The target is the RWD domain of the probable serine/threonine-protein kinase ifkC from Dictyostelium discoideum.

Target sequence: MELEALQAIFNDEFITMDPIIINRNMDTIIEGIKPIRESARFRITIKPYVGDDEKCFVSIYLVVGFPEKYPVVLPSIQVLVNKGLPQKKAIELEEKLIRESQGKIGNIMIFDLCEIAKDFLNEN

Starting antibody Fv, numbered sequentially along each chain: VH: QVQLVQSGAEVKKPGSSVKVSCKASGGDLQGLVISWVRQAPGQGLEYLGWIYIYRNKPKYNEKFKGRVTITADKSTSTAYMELSSLRSEDTAVYYCARLTDAPPYSGGSKDYWGQGTMVTVSS VL: DVVMTQSPLSLPVTLGQPASISCRSSQSLVDSQGENRLYWFQQRPGQSPRRLIYKVSNRDSGVPDRFSGSGSGTDFTLKISRVEAEDVGVYYCMQTIKGPYTFGQGTKLEIK

Predicted complex (target, then binder):
């Protein structure tokens, strides 16, 4: 249900990606590595609130992976620079979103994280 | 399974307004997006707009901007559509629906429709 | 607005025979990922509409496999392999590539 809402809200700025899937032929995998089995993976283009798009000098990609038990388990969150934002600020934003996600366990959260990212871009 | 139950039929005078409700129930409704669609008698379907209920974030068909207001109450899982400055050509059945499709890696998708609300505008 | 044009507007069909409905858009429905944002709906007499097909060819849950969709770009087709009595109604195509979302005029399917 959340993915359908995000697709409707972000339209062509919402891009689906292949989920990360466990390789079952790796019975000898080192025990310290947890298997990953995502139910969904996607990318959202985030821009600041500046009105018309042609005047936007900053944007990022928010890359999200849903584990099978999301939202009971935290999502994978990455921030990639599309344009204009220094890499140092992108790392800062990513760390902020990860912290914010921890307070939202048990609830769908991606729209809220997108809004936090937009606010961050407006201030920086 | 999601169910959408709409408010009852309304008869209105030209120039007045109408507010139709759409109550959602069943399942996890946190990500619910409700579309509003109308159908004049003997005519086709016309899209009015949609709302993300949980955040009360609407989007409108520009044709109706200024006359249509779409709102939500997340505590009751209810969407509302209000149409003002009614004209005789606004006579229609108004539907709420959940029409968002599933992502490509989903096993399937299903829409859900309210029963429709007849709004008659006559003098 | 994107104009959606259906043909035929009236489609009398003999029970057990195939039916085909065309939908043409005024612009390409292909999105940035290569998906065509084209949908098919059925409205039986006296009922709310029901989606049959999403993104050209994907059947909604509970839709019989006698319904199939095809096409790309601006030209799309809904096919019913063997028409049954419960298939009577009006069929609509819809696009979601560009707001406002728009429907075709409808095709009324009747049993002759």
């Amino acid at each position: 249900m959340e993915l359908e809402a995000l697709q409707a809200i972000f339209n062509d700025e919402f891009i689906t990606m292949d989920p990360i899937i466990i390789n079952r032929n790796m019975d000898t995998i080192i025990e310290g590595i947890k298997p990953i089995r995502e139910s969904a993976r996607f990318r959202i283009t985030i821009k600041p609130y500046v009105g018309d798009d042609e005047k936007c000098f900053v944007s990022i990609y928010l890359v999200v992976g849903f584990p099978e038990k999301y939202p009971v388990v935290l999502p994978s969150i990455q921030v990639l620079v599309n344009k204009g934002l220094p890499q140092k600020k992108a790392i800062e934003l990513e760390e902020k979103l990860i912290r914010e996600s921890q307070g939202k366990i048990g609830n769908i959260m991606i729209f809220d994280l997108c809004e936090i990212a937009k606010d961050f871009l407006n201030e920086n | 399974q999601v169910q959408l139950v709409q408010s009852g039929a309304e008869v209105k005078k030209p120039g007045s307004s109408v507010k139709v409700s759409c109550k959602a129930s069943g399942g996890d409704l946190q990500g619910l997006v409700i579309s509003w669609v109308r159908q004049a008698p003997g005519q086709g379907l016309e899209y009015l707009g949609w709302i993300y209920i949980y955040r009360n974030k609407p989007k409108y068909n520009e044709k109706f901007k200024g006359r249509v207001t779409i709102t939500a109450d997340k505590s009751t899982s209810t969407a509302y559509m209000e149409l003002s400055s009614l004209r005789s050509e606004d006579t229609a059945v108004y539907y709420c629906a959940r029409l968002t499709d599933a992502p490509p890696y989903s096993g399937g998708s299903k829409d859900y429709w309210g029963q429709g609300t007849m709004v008659t505008v006559s003098s | 607005d994107v104009v959606m044009t259906q043909s035929p507007l009236s489609l009398p069909v003999t029970l057990g025979q195939p039916a085909s409905i065309s939908c043409r858009s005024s612009q390409s429905l292909v999105d940035s990922q290569g998906e065509n944002r084209l949908y098919w709906f059925q409205q039986r007499p006296g009922q709310s509409p029901r989606r049959l097909i999403y993104k050209v060819s994907n059947r909604d849950s509970g839709v019989p496999d006698r319904f199939s969709g095809s096409g790309s770009g601006t030209d799309f087709t809904l096919k019913i392999s063997r028409v049954e009595a419960e298939d009577v109604g009006v069929y609509y195509c819809m696009q979601t590539i560009k707001g406002p979302y728009t429907f075709g005029q409808g095709t009324k399917l009747e049993i002759k």

All structures and outcomes here are computed predictions, and none has been tested by experiment.

Problem 1. VH G31 grazes target M1, E2, A5 and I108, VH A102 has no lasting contact, and VL Q33 lies against target I15 and hydrogen-bonds to T16. What do VH G31A, VH A102G and VL Q33N do?

Solution. The design ranks far lower, with no reliable placement on the target to show why. The starting design remains the baseline.

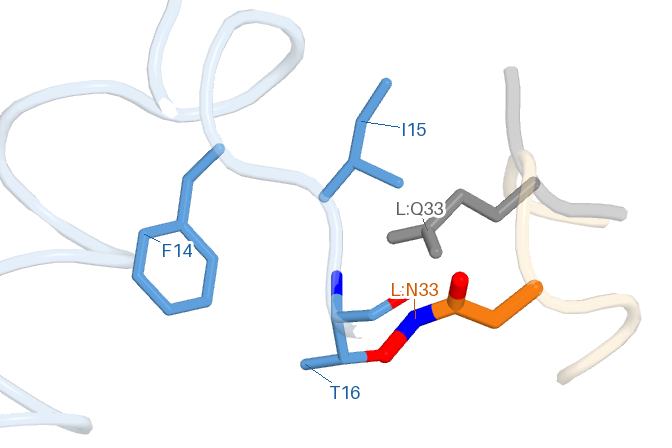
VL Q33N beside target F14, I15 and T16, with the old side chain gray, the new one orange and target residues blue. The close-ups each come from a single predicted structure, whose polar contacts are dashed; some don't hold up in repeat predictions, and the text doesn't count them.

Problem 2. VH P103 touches target L3. What happens when VH P103L accompanies VH G31A and VL Q33N?

Solution. The modelled interface improves slightly, and all three changes enter the baseline. VH L103 reaches target F14 as well as L3, and VH A31 rests on target M1 and E2. VL N33 keeps target I15 but loses the T16 hydrogen bonds here. The added nonpolar contact may outweigh that loss.

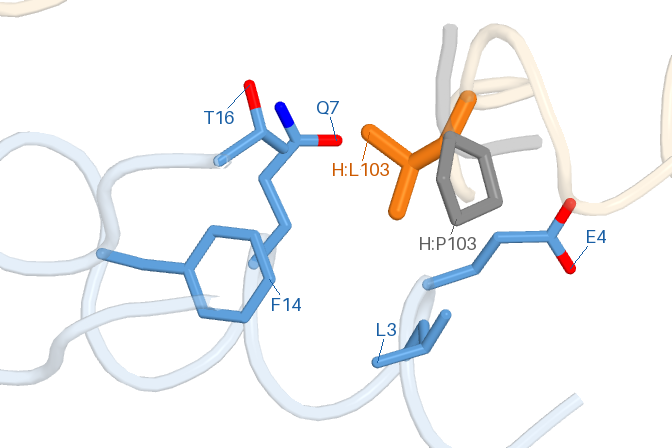
VH P103L with target L3, E4, Q7, F14 and T16.

Problem 3. VH T100 touches target E4, and VH D101 skims target E4 and Q7. VH Y105 lies on target L3, T16 and A40 and hydrogen-bonds to the R41 backbone. How do VH T100S, D101S and Y105F fare?

Solution. This round ranks slightly higher and becomes the baseline. VH S100 and the backbone of VH 101 to 103 hydrogen-bond to target E4, though its salt bridge with VH R98 goes. VH S101 also bonds to target Q7, while VH F105 trades the target R41 bond for contact with P19. Removing a negative charge near target E4 plausibly lets CDR-H3 close around it.

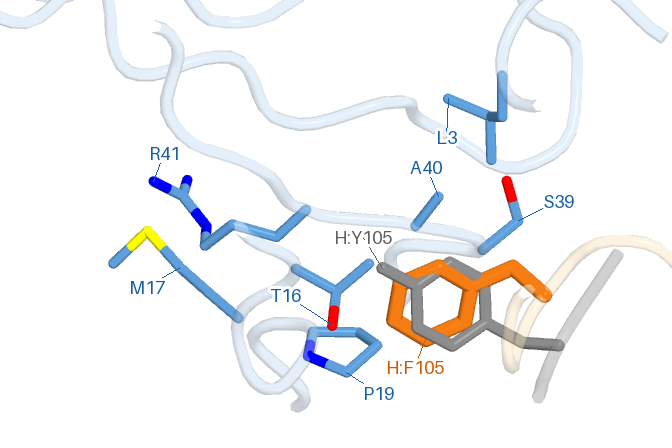
VH Y105F among target L3, T16, P19, A40 and R41.

Problem 4. VH Y52 contacts target I9 and F111, VH P104 meets target T16, and VH F105 covers target L3, T16, P19 and A40. What follows from VH Y52V, P104Q and F105Q?

Solution. The modelled interface deteriorates sharply, and the antibody finds no dependable position. Losing two aromatic rings and a loop-stiffening proline may be too much at once.

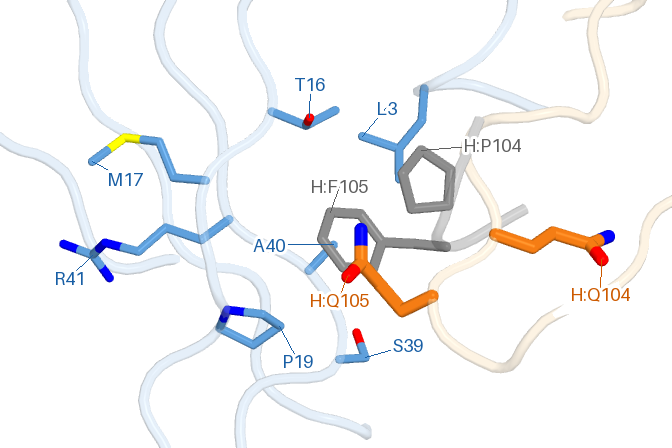
VH F105Q and P104Q with target L3, T16, P19 and A40.

Problem 5. VH Y52 sits on target I9 and F111, VH S106 hydrogen-bonds to target E4, and VL S32 touches target I15. Where do VH Y52I, VH S106K and VL S32L rank?

Solution. They rank far below the baseline, without a trustworthy pose. As in round 4, VH 52 loses its ring, which suggests that it matters, although neither round isolates it.

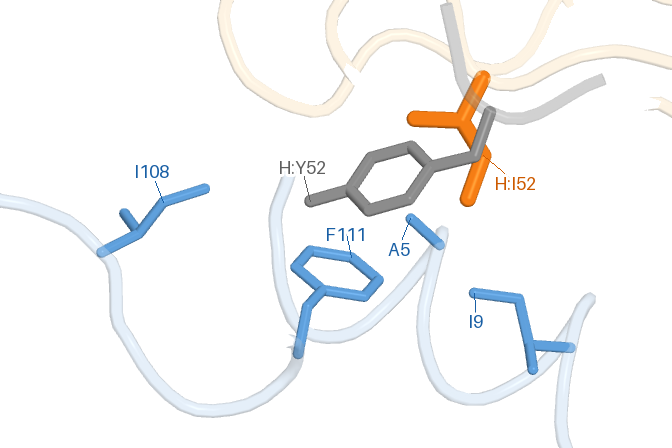
VH Y52I near target A5, I9, I108 and F111.

Problem 6. VH V33 touches target A5 and I9, VH Y52 touches target I9 and F111, and VH S101 bonds to target E4 and Q7. What is the effect of VH V33Y, Y52W and S101R?

Solution. The rank is about level, so the baseline stays. VH Y33 meets target E4 and A5, VH W52 adds target A5, and VH R101 keeps both bonds and reaches target A8. Lost backbone bonds from VH A102 and L103 to target E4 may offset the added packing.

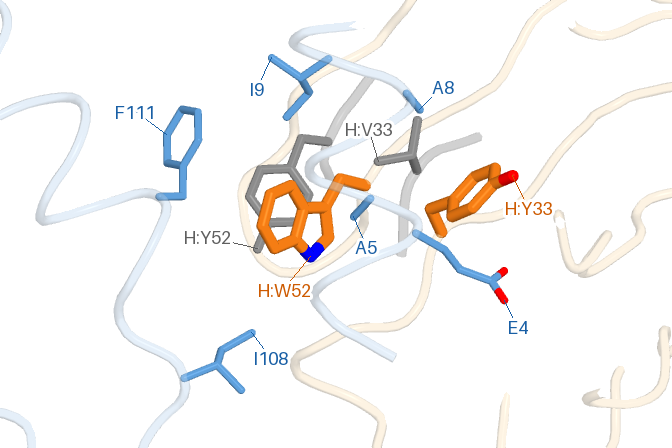
VH Y52W and V33Y with target E4, A5, I9 and F111.

Problem 7. VH D28 brushes target M1, while VL S32 and R37 contact target I15 and Q7, respectively. How does the complex respond to VH D28L, VL S32V and VL R37L?

Solution. The changes are predicted to destabilize it greatly, and its geometry becomes uncertain. These sites may need polar side chains, but no contacts confirm that.

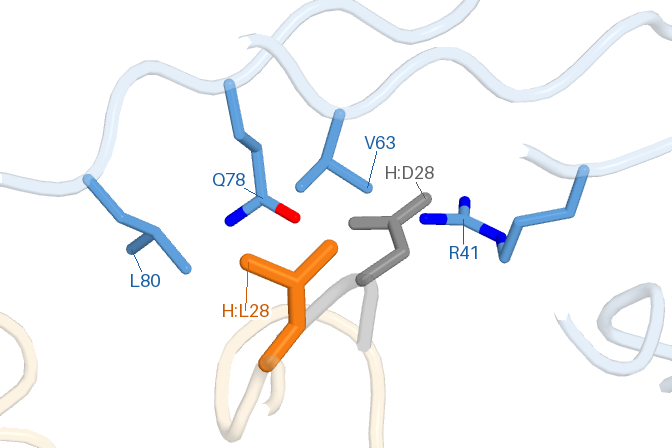
VH D28L, with the old binder overlaid on the new pose, near target R41, V63, Q78 and L80.

Problem 8. VH Y52 contacts target I9 and F111, VH S101 bonds to target E4 and Q7, and VH F105 covers the patch around target P19. What do VH Y52F, S101D and F105G produce?

Solution. The modelled interaction gets weaker. VH F52 keeps both partners, but VH D101 touches target Q7 without the hydrogen bonds, and VH G105 only grazes target S39. VH S100 and A102 also lose their bonds to target E4, consistent with repulsion between it and the restored aspartate.

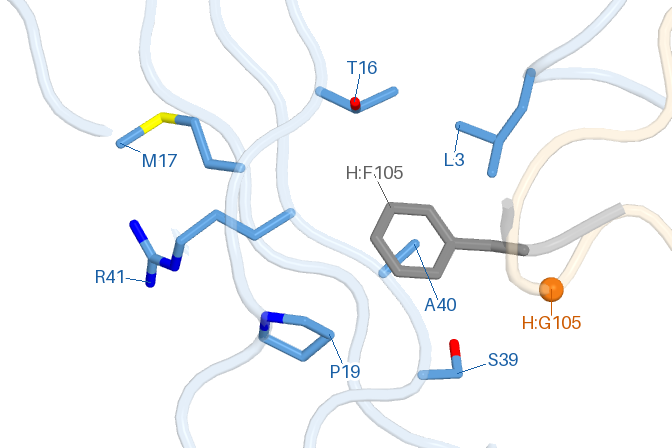
VH F105G with target L3, T16, P19, S39 and A40.

Problem 9. VH L32 has no regular partner, VH V33 rests on target A5 and I9, and VH S106 bonds to target E4. What comes of VH L32D, V33Y and S106H?

Solution. The design ranks much lower and cannot be placed with confidence. Since round 6 accommodates VH Y33, suspicion falls on the new charge, the larger residue beside target E4, or the combination.

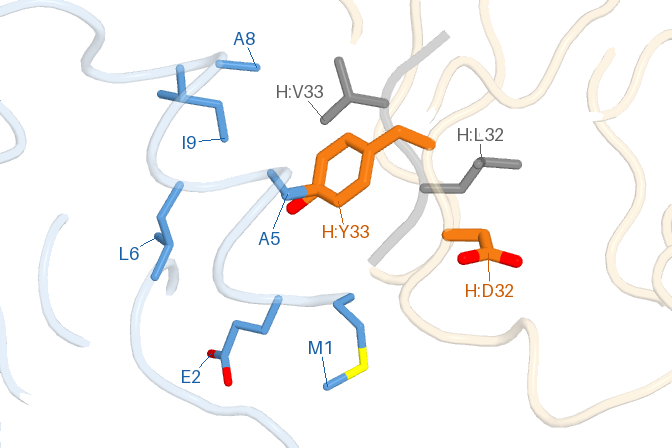
VH V33Y and L32D beside target M1, E2, A5 and I9.

Problem 10. VH A31 touches target M1 and E2, VH S100 bonds to target E4, and VH L103 nestles among target L3, E4, Q7 and F14. How do VH A31M, S100Y and L103M compare with the baseline?

Solution. The modelled interface deteriorates severely, leaving no credible pose. Larger side chains at VH 31 and 100 may crowd the target's first helix.

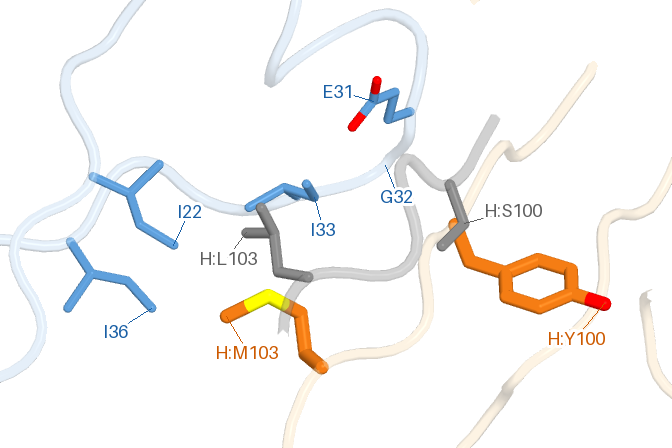
VH L103M and S100Y, with the old binder overlaid on the new pose, near target I22, E31, I33 and I36.

Problem 11. VH S100 and S109 both contact target E4, and VH F105 lies over target L3, T16, P19 and A40. What about VH S100Y, F105V and S109F?

Solution. Strong destabilization is predicted, with the docking unresolved. VH S100Y is shared with round 10, again suggesting little room for rings around target E4, though the other changes may contribute.

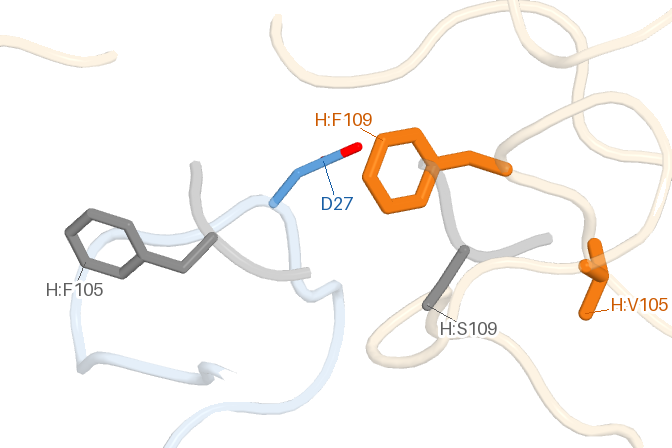
VH F105V and S109F, with the old binder overlaid on the new pose, near target D27.

Problem 12. VH L32 lacks a steady partner, VH L103 contacts target L3, E4, Q7 and F14, and VL G99 skims target N11. What results from VH L32F, VH L103N and VL G99I?

Solution. The rank hardly moves, and the baseline holds. VH F32 and VL I99 make no lasting contact, while VH N103 exchanges the leucine's packing for a hydrogen bond to target Q7. A restored salt bridge from VH R98 to target E4 may help compensate.

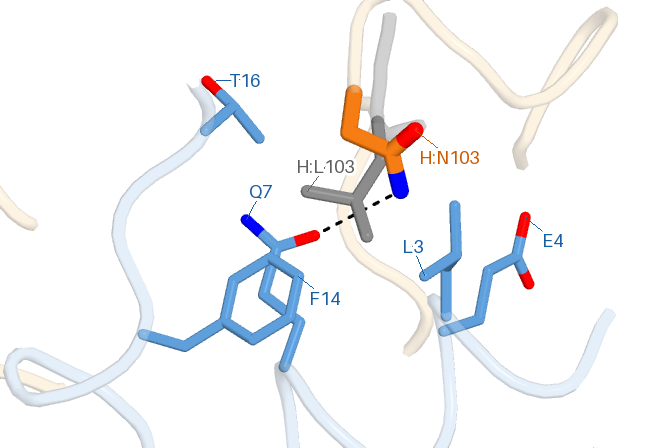
VH L103N with target L3, E4, Q7, F14 and T16.

Problem 13. VH K57 leans on target F111, VH S100 bonds to target E4, and VH F105 covers the patch around target P19. How do VH K57Y, S100T and F105G rank?

Solution. They rank about the same and are not kept. VH Y57 retains target F111, VH T100 bonds to and presses against target E4, and VH G105 has no steady contact. The ring at VH 105 is thus dispensable here, perhaps because packing grows elsewhere, as between VH Y54 and target I108.

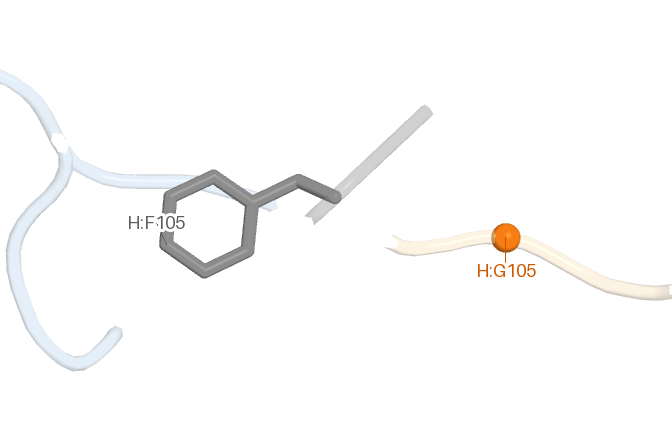
VH F105G, with the old binder overlaid on the new pose and no target residue near enough to draw.

Problem 14. VH S101 bonds to target E4 and Q7, VH F105 rests on target L3, T16, P19 and A40, and VL K98 forms a salt bridge with target D12. What do VH S101R, VH F105I and VL K98W do?

Solution. The modelled interaction gets much weaker, with no settled orientation. Round 6 tolerates VH R101, so the lost charge pair or the branched side chain at VH 105 is a likelier cause.

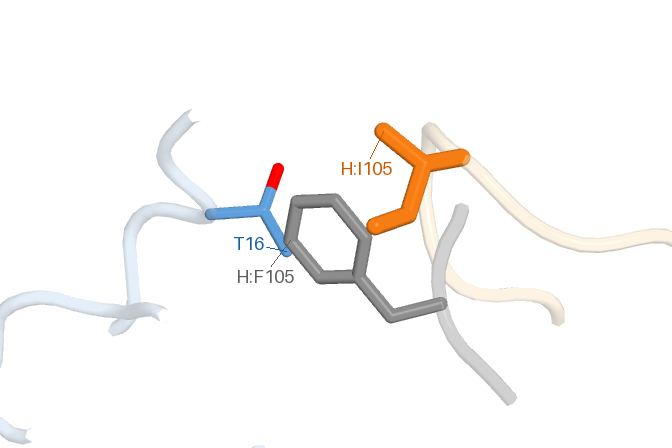
VH F105I, with the old binder overlaid on the new pose, near target T16.

Problem 15. VH R55 lies on target F111 and pairs with D112, VH R98 brushes target M1 and E4, and VH P104 touches target T16. What happens with VH R55N, R98M and P104Y?

Solution. This round ranks far lower and yields no reliable complex. Removing two positive charges that face an acidic surface may be costly, as may replacing the proline.

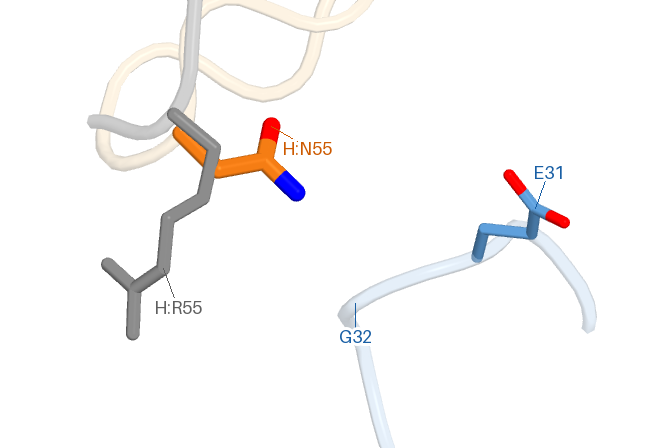
VH R55N, with the old binder overlaid on the new pose, near target E31 and G32.

Problem 16. The backbone of VH A102 bonds to target E4, and VL S32 touches target I15. What follows from VH A102G and VL S32K?

Solution. The modelled interface improves, and both changes join the baseline. Both contacts persist, while VL R37 moves from target Q7 to a hydrogen bond with N11. These small shifts do not clearly explain the gain. Lysine may complement nearby target D12, and glycine may ease the loop's turn, though round 1 suggests any benefit of VH A102G depends on context.

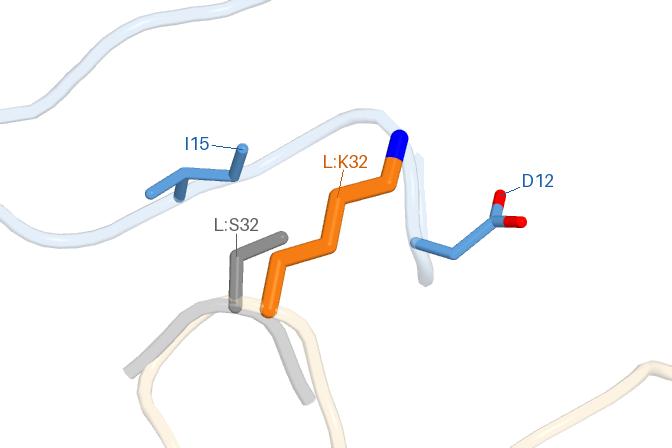
VL S32K beside target D12 and I15.

Problem 17. VH V33 fits against target A5, A8 and I9, VL R37 bonds to target N11, and VL K98 pairs with target D12. How do VH V33F, VL R37Y and VL K98Y fare?

Solution. They are predicted to destabilize the complex heavily, and no convincing pose emerges. As in round 14, an aromatic residue at VL 98 cannot supply the salt bridge, and three new rings may also crowd the surface.

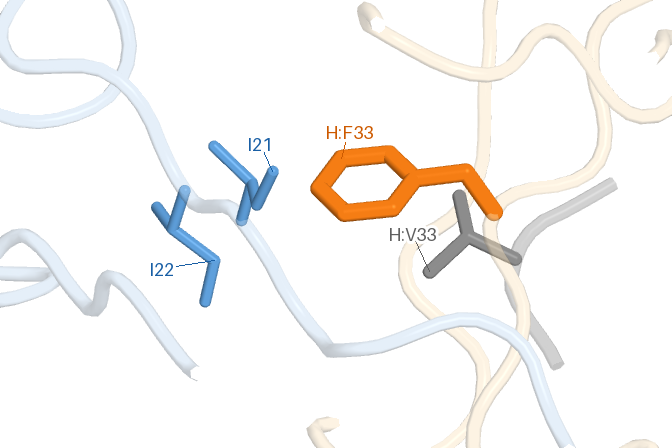
VH V33F, with the old binder overlaid on the new pose, near target I21 and I22.

Problem 18. VH R55 and K57 both lie against target F111, and the arginine forms a salt bridge with target D112. What is the effect of VH R55H and K57V?

Solution. The design ranks lower, so the baseline stands. Both new residues still touch target F111, but VH H55 offers target D112 a hydrogen bond in place of the salt bridge. The loss of positive charge probably contributes.

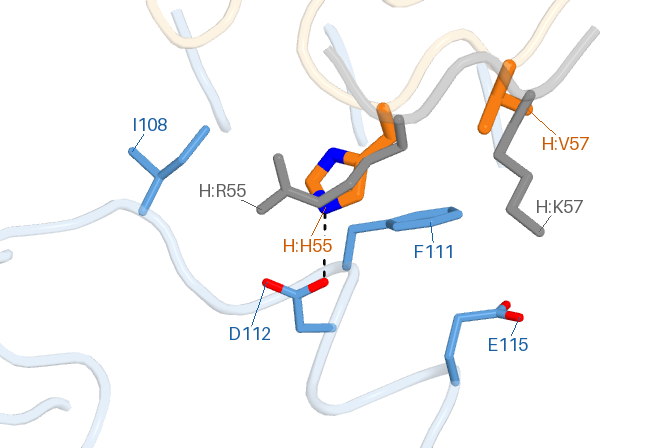
VH R55H and K57V with target I108, F111, D112 and E115.

The best design comes from round 16 and carries VH G31A, T100S, D101S, A102G, P103L and Y105F, with VL S32K and Q33N. It ranks far higher than the start, and its interface is predicted with moderate confidence.

Final design: VH: QVQLVQSGAEVKKPGSSVKVSCKASGGDLQALVISWVRQAPGQGLEYLGWIYIYRNKPKYNEKFKGRVTITADKSTSTAYMELSSLRSEDTAVYYCARLSSGLPFSGGSKDYWGQGTMVTVSS VL: DVVMTQSPLSLPVTLGQPASISCRSSQSLVDKNGENRLYWFQQRPGQSPRRLIYKVSNRDSGVPDRFSGSGSGTDFTLKISRVEAEDVGVYYCMQTIKGPYTFGQGTKLEIK

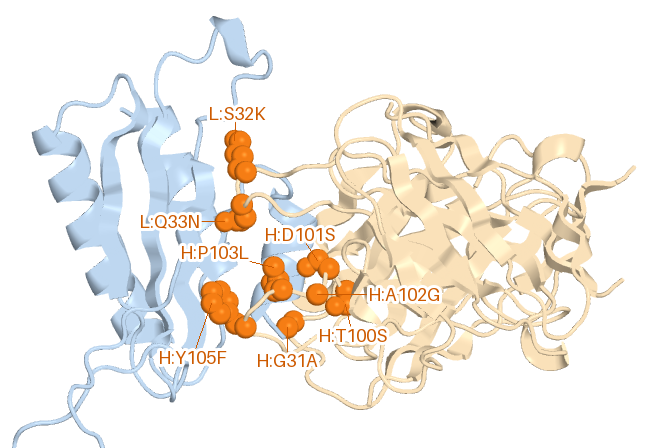
The whole final complex, with the target pale blue, the binder pale orange and side chains that differ from the start as orange spheres.

The predictions favor a CDR-H3 that surrounds target E4 with side-chain and backbone hydrogen bonds, using small, uncharged residues at VH 100, 101, 102 and 106. Nonpolar contacts flank this center: VH A31 and V33 on the target's first helix, VH L103 on target L3 and F14, and an aromatic VH 52 on target I9 and F111. VH F105 covers the patch around target P19, although both it and VH L103 can be replaced in some combinations.

They also favor positive charge near the target's acids, with VH R55 at target D112 and VL K98 and K32 near target D12. VL R37 and N33 add hydrogen bonds to target N11 and T16 in the final model. They disfavor aspartate at VH 101, bulky residues at VH 100 or 106, aliphatic residues at VH 52 and loss of the salt bridges to target D12 and D112. Because every round combines changes, each of these preferences remains an inference.